# Side-chain swaps in a minibinder against an S4 domain protein

One valine on a strand of the target meets the binder in two ways: its side chain offers a nonpolar surface, and its backbone offers a hydrogen bond. It belongs to an RNA-binding S4 domain-containing protein from Alphaproteobacteria, paired here with a three-helix minibinder of 66 residues. All structures and binding effects below are inferred by computation, not measured.

Target sequence: MRIDRFLFFIRLVKSRTLAQGIVAEGRIRIDGRRAAKPSEEVREGSVIALPLRGEVRVIRVLTLPKRRGPPAEARAHYDEIPANVSQENGGD

Starting binder: NLARLRFAAEVAGIYLGVVPAASRRQKRQLGSLLRSMIRLARREGNRAYERRFIRMRRRFLRAINQ

Co-folded model of the target and the binder:
Amino acid sequence: MRIDRFLFFIRLVKSRTLAQGIVAEGRIRIDGRRAAKPSEEVREGSVIALPLRGEVRVIRVLTLPKRRGPPAEARAHYDEIPANVSQENGGD
Amino acid sequence: NLARLRFAAEVAGIYLGVVPAASRRQKRQLGSLLRSMIRLARREGNRAYERRFIRMRRRFLRAINQ
Repeated sequence: MRIDRFLFFIRLVKSRTLAQGIVAEGRIRIDGRRAAKPSEEVREGSVIALPLRGEVRVIRVLTLPKRRGPPAEARAHYDEIPANVSQENGGD
Repeated sequence: NLARLRFAAEVAGIYLGVVPAASRRQKRQLGSLLRSMIRLARREGNRAYERRFIRMRRRFLRAINQ
């Protein structure tokens, strides 16, 4: 599935145009590699890092969406991976 | 604890590639993670991961100083 469509379908970006712009700026990584094109492939198990709203979002793809669904459906397609991942208690 | 070291190294590596875009909070979290993993690797006698996390922490500190 294209990265630009994926980001739009899971509601991480509000438009495909914004998704394409973020990819074109070279600020998205897929599995540790820079995504060069908005058409770069995303698969189940892919790890995506992208800048949004003054921070970095790191997510793991669980399933590929078939549409831009409601927020709860969108959130079911990925897990968030925080920077403090190795602590078993969530702390603050 | 090997699984924790391996996963933390993977996650830290991802964040190191994007440190300039990270928030101040995320930079603090990453710094804390790297220090914690050095201690864990040392406690476990895992010198390969200890050296890896020390190198990653050095790169992190360099990146946040711009």

Each mutant is made from the best design so far, called the baseline, and compared with it. Swaps are always in the binder.

## Gln29Arg

Gln29, in helix 2, only grazes target Ala83 and Asn84. Does a longer, charged arginine do more?

Result: The mutant is predicted to bind worse. Arg29 packs against target Asn84 and hydrogen bonds to it, so the contacts do not explain the setback.

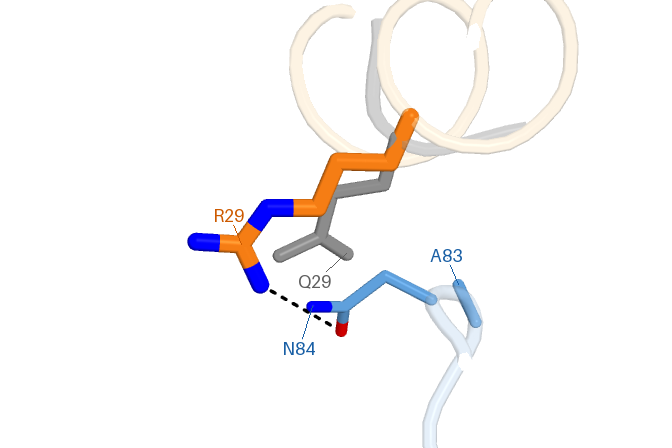
Gln29Arg beside target Ala83 and Asn84, with the old side chain gray, the new one orange and target residues blue. In every panel, a dashed line is a polar contact in that particular model; only those that persist from model to model count as bonds in the text.

## Phe7Leu, Val18Ala and Leu30Ala

In helix 1, Phe7 rests on target Val85 and Val18 on target Val56, while Leu30 in helix 2 brushes target Ala83. What happens when all three shrink?

Result: The mutant comes out far behind in the prediction and cannot be placed reliably on the target. Lost nonpolar surface is a plausible cause, though no single swap can be blamed.

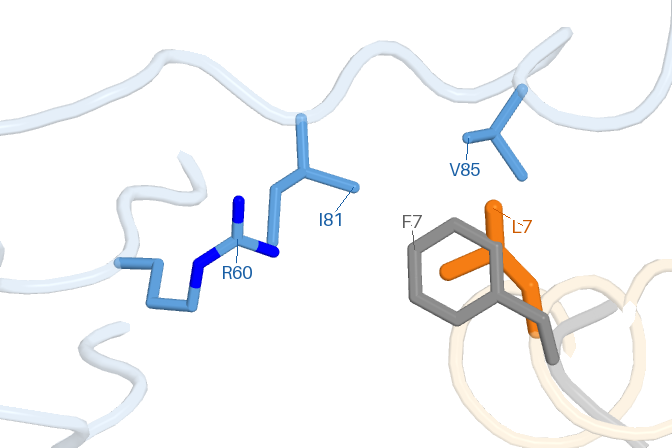
Phe7Leu overlaid on the baseline pose, near target Arg60, Ile81 and Val85.

## Tyr15Pro

Tyr15, in helix 1, lies against target Val58, Pro82 and Ala83 and hydrogen bonds to the backbone of Ile81 and Ala83. How does proline fare here?

Result: The swap is predicted to be very harmful, and no dependable complex emerges. Proline removes the ring and hydroxyl and probably distorts the helix too.

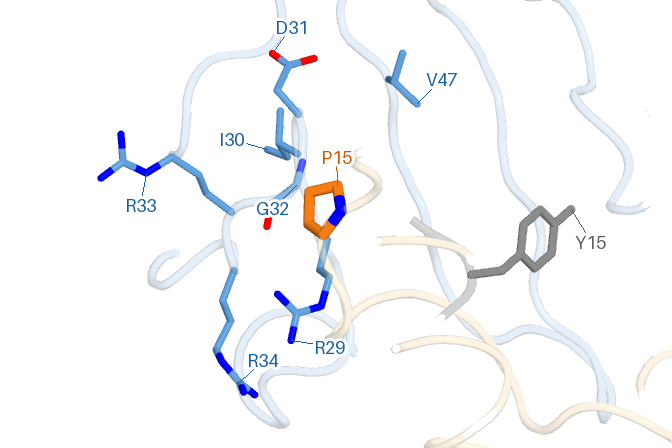
Tyr15Pro overlaid on the baseline pose, with target Arg29 through Arg34 and Val47.

## Phe7Ile

Phe7 covers target Val85 with an aromatic ring. What does branched isoleucine do in its place?

Result: The swap is predicted to be harmless, and the baseline stays. Ile7 only skims target Val85 and Ser86, while the backbone of binder Arg4 gains a hydrogen bond to Ser86 and binder Val18 reaches target Ala49. The ring appears dispensable.

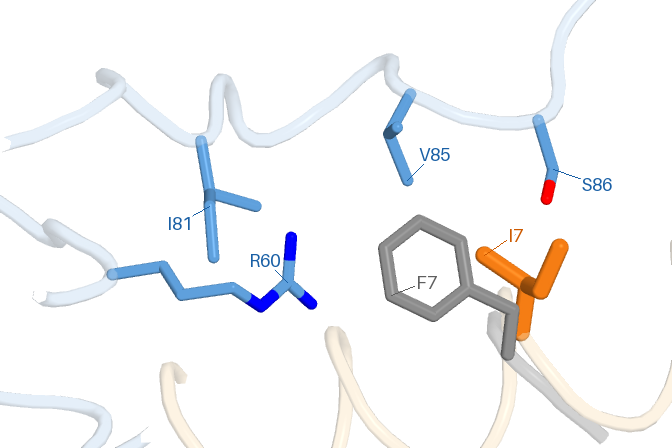
Phe7Ile near target Ile81, Val85 and Ser86.

## Val11Leu

Val11, in helix 1, nestles against target Ile81 and Val85. What difference does one more carbon make?

Result: The mutant is far inferior by the score, and its position on the target is uncertain. Both residues are nonpolar, so the likely trouble is shape, with leucine too long for the space.

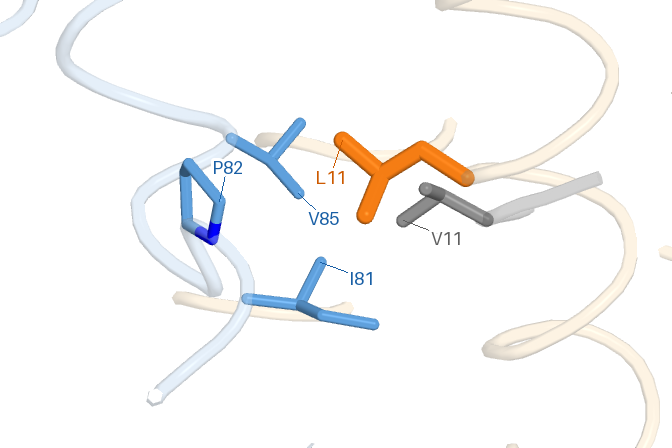
Val11Leu beside target Ile81, Pro82 and Val85.

## Ser23Ala

Ser23, in the loop after helix 1, touches target Glu55. What follows from removing its hydroxyl?

Result: The swap is predicted to impair binding severely, leaving no trustworthy bound arrangement. The hydroxyl may help shape the loop, but the contact alone does not explain so large an effect.

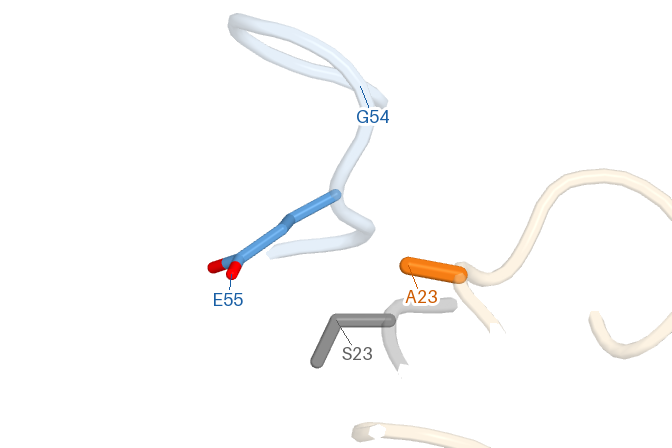
Ser23Ala beside target Gly54 and Glu55.

## Phe7Arg, Ala21Phe and Met56Gln

Phe7 contacts target Val85. Ala21, ending helix 1, lightly brushes target Arg27, Pro51 and Gly54 through Val56, and Met56 in helix 3 has no lasting target contact. How do these swaps add up?

Result: The mutant is predicted to bind better, and all three swaps enter the baseline. Phe21 lies against target Arg27 and Pro51, Arg7 still meets Val85, and Gln56 stays out of the interface. Binder Val18 also gains target Ala49. The new ring is a plausible contributor, but its share is not isolated.

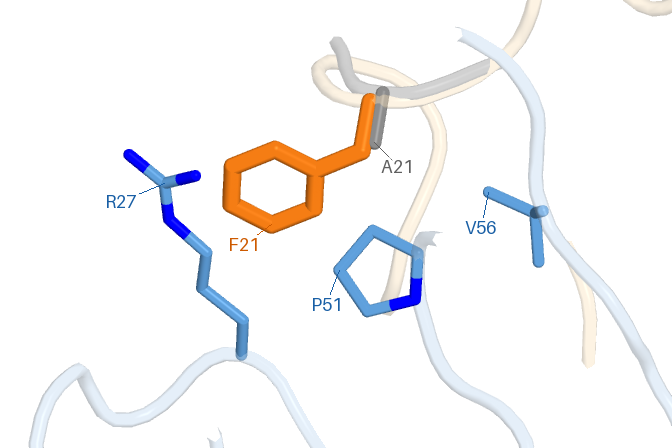
Ala21Phe with target Arg27, Pro51 and Val56.

## Ala22Leu

Ala22, in the loop, scarcely reaches target Gly54 and Val56. Does leucine suit this spot?

Result: The swap is predicted to be helpful and is carried forward. Leu22 settles on target Val56, although binder Val18 loses its contact with target Ala49. Covering more of the nonpolar valine probably supplies the gain.

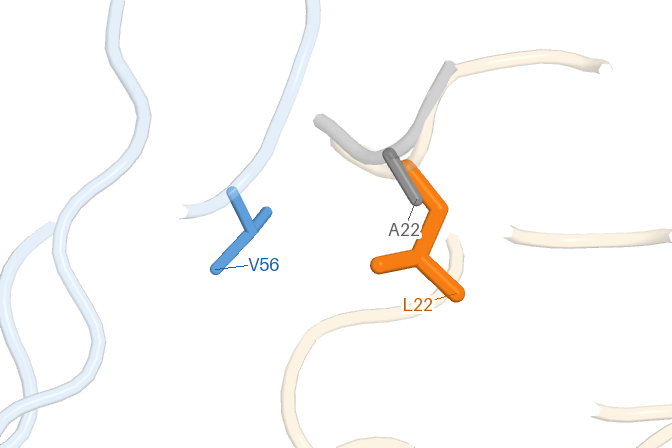
Ala22Leu beside target Val56.

## Ile14Met, Tyr15Phe and Val18Leu

Along helix 1, Ile14 touches target Val47 and Val58, Tyr15 bonds to the backbone of target Ile81 and Ala83, and Val18 now meets target Arg29 and Val56. What do three conservative swaps achieve?

Result: The mutant comes out level in the prediction and is not kept. Met14 retains the same partners, Phe15 loses the hydrogen bonds but adds target Val56, and Leu18 contacts target Arg27, Ala49, Leu50 and Val56. Broader packing may offset the lost bonds.

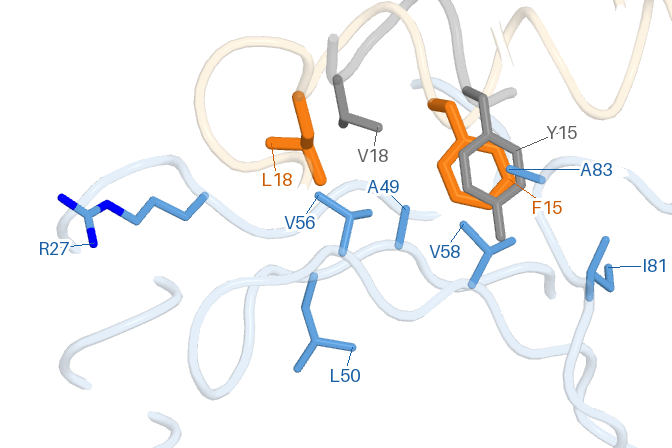
Tyr15Phe and Val18Leu among target Arg27, Ala49, Leu50, Val56, Val58, Ile81 and Ala83.

## Phe21Ile

Phe21 lays its ring on target Arg27 and Pro51. Is isoleucine, also nonpolar, an equivalent?

Result: The mutant is predicted to bind far worse. Ile21 meets target Arg29 and Val56 instead, and binder Ile14, Val18 and Ser23 part from target Val58, Val56 and Glu55, respectively. The flat ring seems to help seat the wider interface.

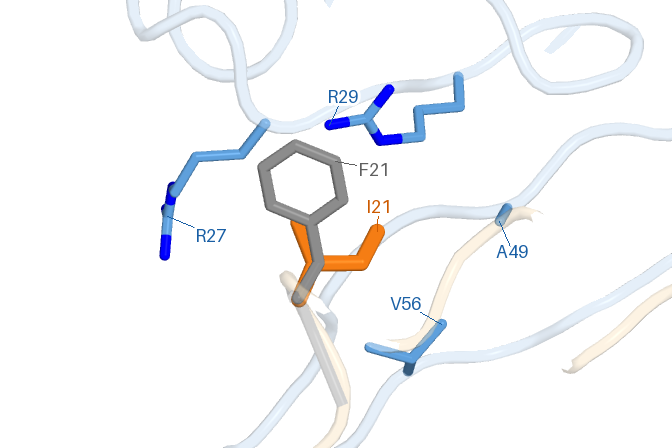
Phe21Ile with the earlier binder overlaid on the new pose, near target Arg27, Arg29, Ala49 and Val56.

## Leu22Glu

Leu22 leans on target Val56. How does an acidic side chain behave there?

Result: The swap is predicted to be strongly harmful, with no reliable placement of the binder. A carboxylate is probably a poor cover for valine, and nearby target Glu55 may repel it.

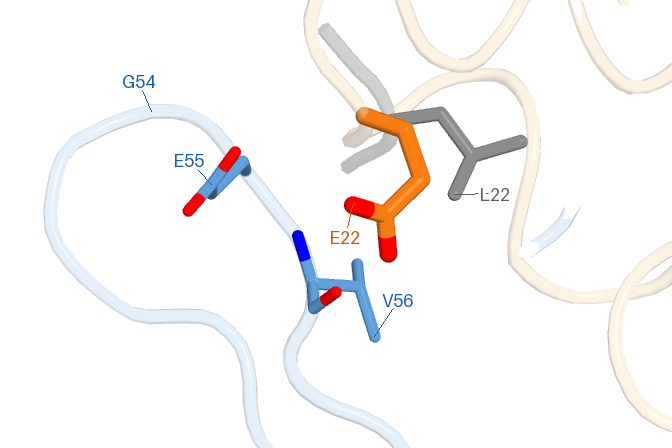
Leu22Glu overlaid on the baseline pose, beside target Gly54, Glu55 and Val56.

## Gly17Val

Gly17, in helix 1, hydrogen bonds through its backbone to target Arg29. What happens when it acquires a side chain?

Result: The mutant falls far behind in the prediction. Val17 only grazes target Gly32, the hydrogen bond disappears, and binder Phe21 leaves target Pro51. A branched side chain may keep the helix from approaching closely.

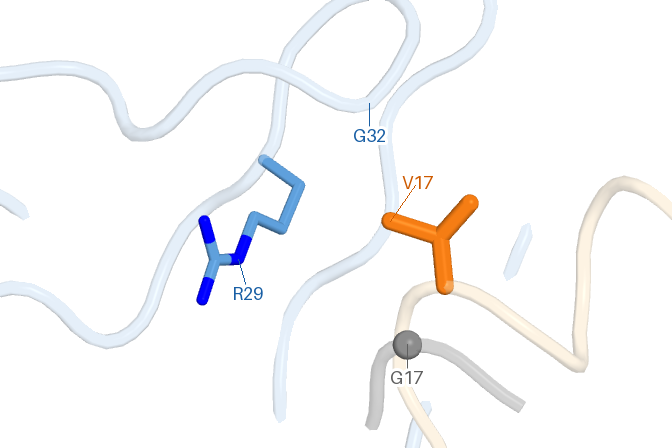
Gly17Val near target Arg29 and Gly32.

## Val18Tyr

Val18 sits against target Arg29 and Val56. What does a much larger ring, tipped with a hydroxyl, do here?

Result: The mutant is far superior by the score and becomes the baseline. Tyr18 hydrogen bonds to the backbone of target Arg27, Arg29 and Ala49, and packs against these as well as Leu50, Pro51 and Val56. Binder Tyr15 gains target Val56, while Ile14 loses target Val47 and Gly17 loses its bond to target Arg29. Tyrosine probably outweighs those losses by filling a pocket and satisfying the backbone groups that line it.

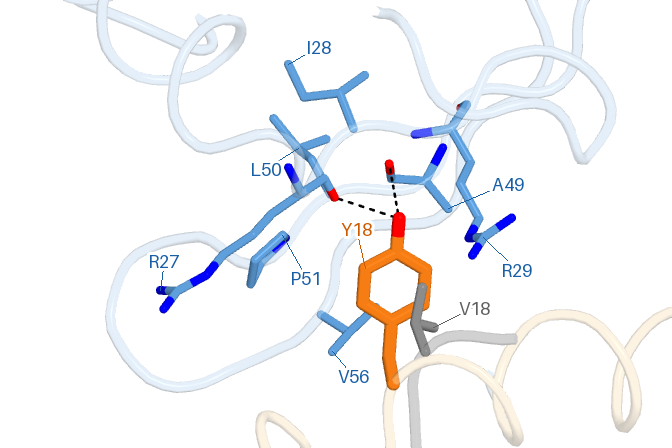
Val18Tyr among target Arg27 through Arg29, Ala49 through Pro51, and Val56.

## Tyr18Asp

Tyr18 spans that pocket, with target Arg27 and Arg29 alongside. Do these positive neighbours favor aspartate?

Result: The swap is predicted to impair binding. Asp18 keeps only the contact with target Val56. It is apparently too short to reach the backbone groups, and its charge does not seem to compensate.

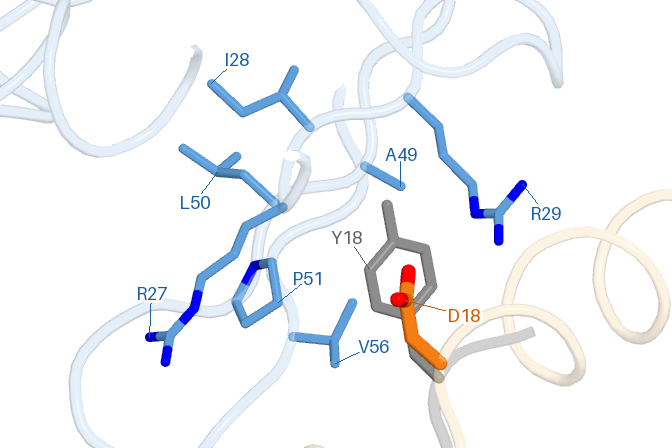
Tyr18Asp with target Arg27, Arg29, Ala49 and Val56.

## Leu33Ile

Leu33, in helix 2, makes glancing contact with target Ala83 and Val85. Does moving its branch point matter?

Result: The mutant is about equal by the score, so Leu33 stays. Ile33 meets target Asn84 and Gln87. The backbone of binder Arg4 bonds to target Ser86, and target Ala83 gains binder Val11 but loses binder Gln29. These look like evenly traded contacts at the rim.

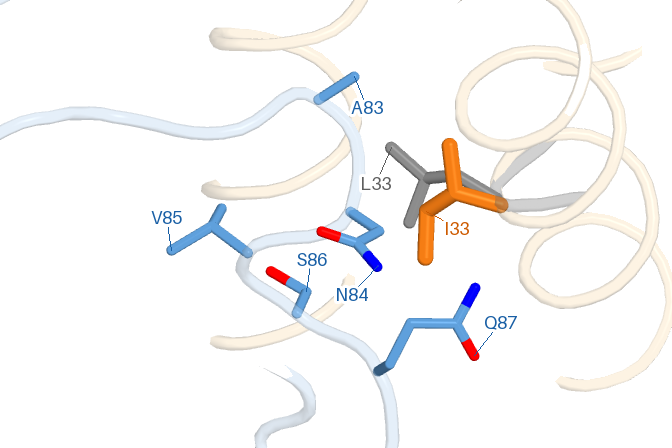
Leu33Ile beside target Ala83 through Gln87.

## Arg7Trp, Leu22Tyr and Leu33Met

Arg7 now lies near the like charge of target Arg60, Leu22 covers target Val56, and Leu33 skims target Ala83 and Val85. How do two aromatic rings and a methionine fare?

Result: The mutant is predicted to bind much worse, and no convincing complex forms. Crowding by either ring is possible, but the three effects cannot be separated.

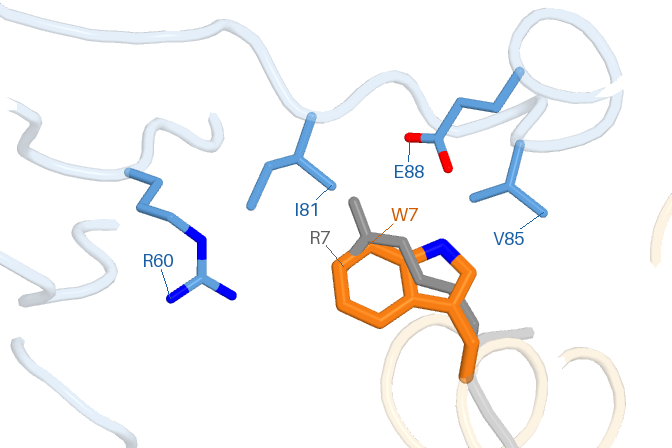
Arg7Trp overlaid on the baseline pose, near target Arg60, Ile81, Val85 and Glu88.

## Ile64Lys

Ile64, near the end of helix 3, has no persistent contact with the target. Does adding a charge there register?

Result: The swap is predicted to be harmless but is not adopted. Lys64 also stays off the target, which probably explains the indifference, although binder Met37 picks up target Ser86.

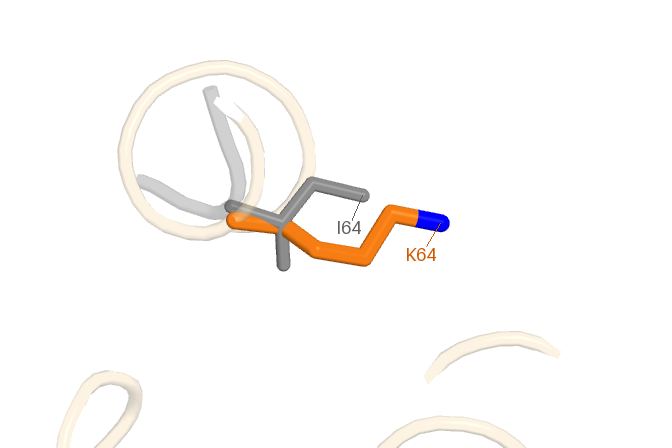
Ile64Lys, with no target residue close enough to draw.

## Arg7His

Arg7 holds its positive charge close to target Arg60. What does a mostly neutral histidine change?

Result: The prediction is about level, and the baseline stands. His7 rests on target Val85. Any repulsion between the arginines seems to cost little.

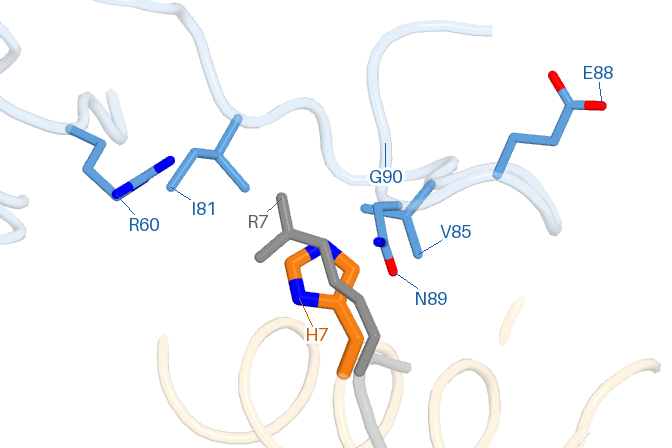
Arg7His near target Arg60, Ile81, Val85 and Glu88.

## Arg7Lys

Lysine keeps the charge that Arg7 places near target Arg60, but on a slimmer side chain. Does that shape matter?

Result: The mutant is predicted to bind about as well and is not carried forward. Lys7 touches target Val85, and binder Ser36 gains a hydrogen bond to target Gln87. Position 7 again appears tolerant.

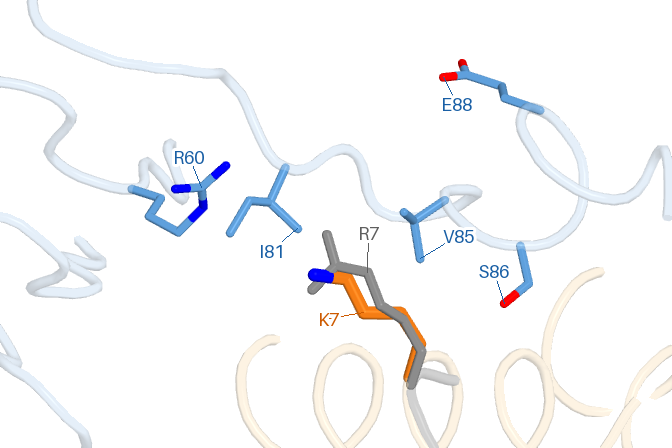
Arg7Lys near target Arg60, Val85, Ser86 and Glu88.

## The final design

The best design is the Val18Tyr mutant, which also carries Phe7Arg, Ala21Phe, Ala22Leu and Met56Gln. It is predicted to bind far better than the starting binder, and its interface is modelled with confidence.

Final binder: NLARLRRAAEVAGIYLGYVPFLSRRQKRQLGSLLRSMIRLARREGNRAYERRFIRQRRRFLRAINQ

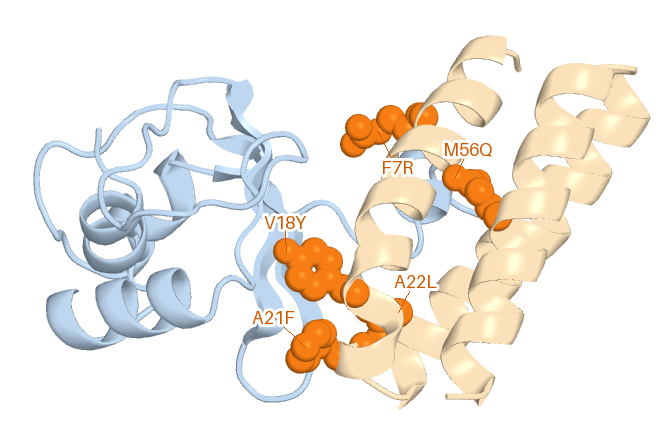
The final complex, with the target pale blue, the binder pale orange and side chains that differ from the start as orange spheres.

## What this target wants from a binder

The predictions favor a row of aromatic side chains on helix 1. Tyr18 has the clearest support, pairing broad packing with hydrogen bonds to the backbone of target Arg27, Arg29 and Ala49. Phe21 covers target Arg27 and Pro51. Tyr15 spans target Val56, Val58, Pro82 and Ala83, though the value of its hydroxyl is not tested alone.

Around these rings, the predictions favor compact valine at 11, glycine at 17, leucine at 22 against target Val56, and serine at 23 beside target Glu55. Binder Ile14 contacts target Val58 and binder Gln26 bonds to the backbone of target Val56, but neither contribution is isolated. Positions 7, 33 and 64 accept the single swaps tried without clear gain.

The predictions disfavor proline at 15, leucine at 11, valine at 17, isoleucine at 21, alanine at 23 and arginine at 29. They also disfavor acidic residues at 18 and 22: despite its arginines, this site appears to reward close nonpolar fit and backbone hydrogen bonds more than added negative charge.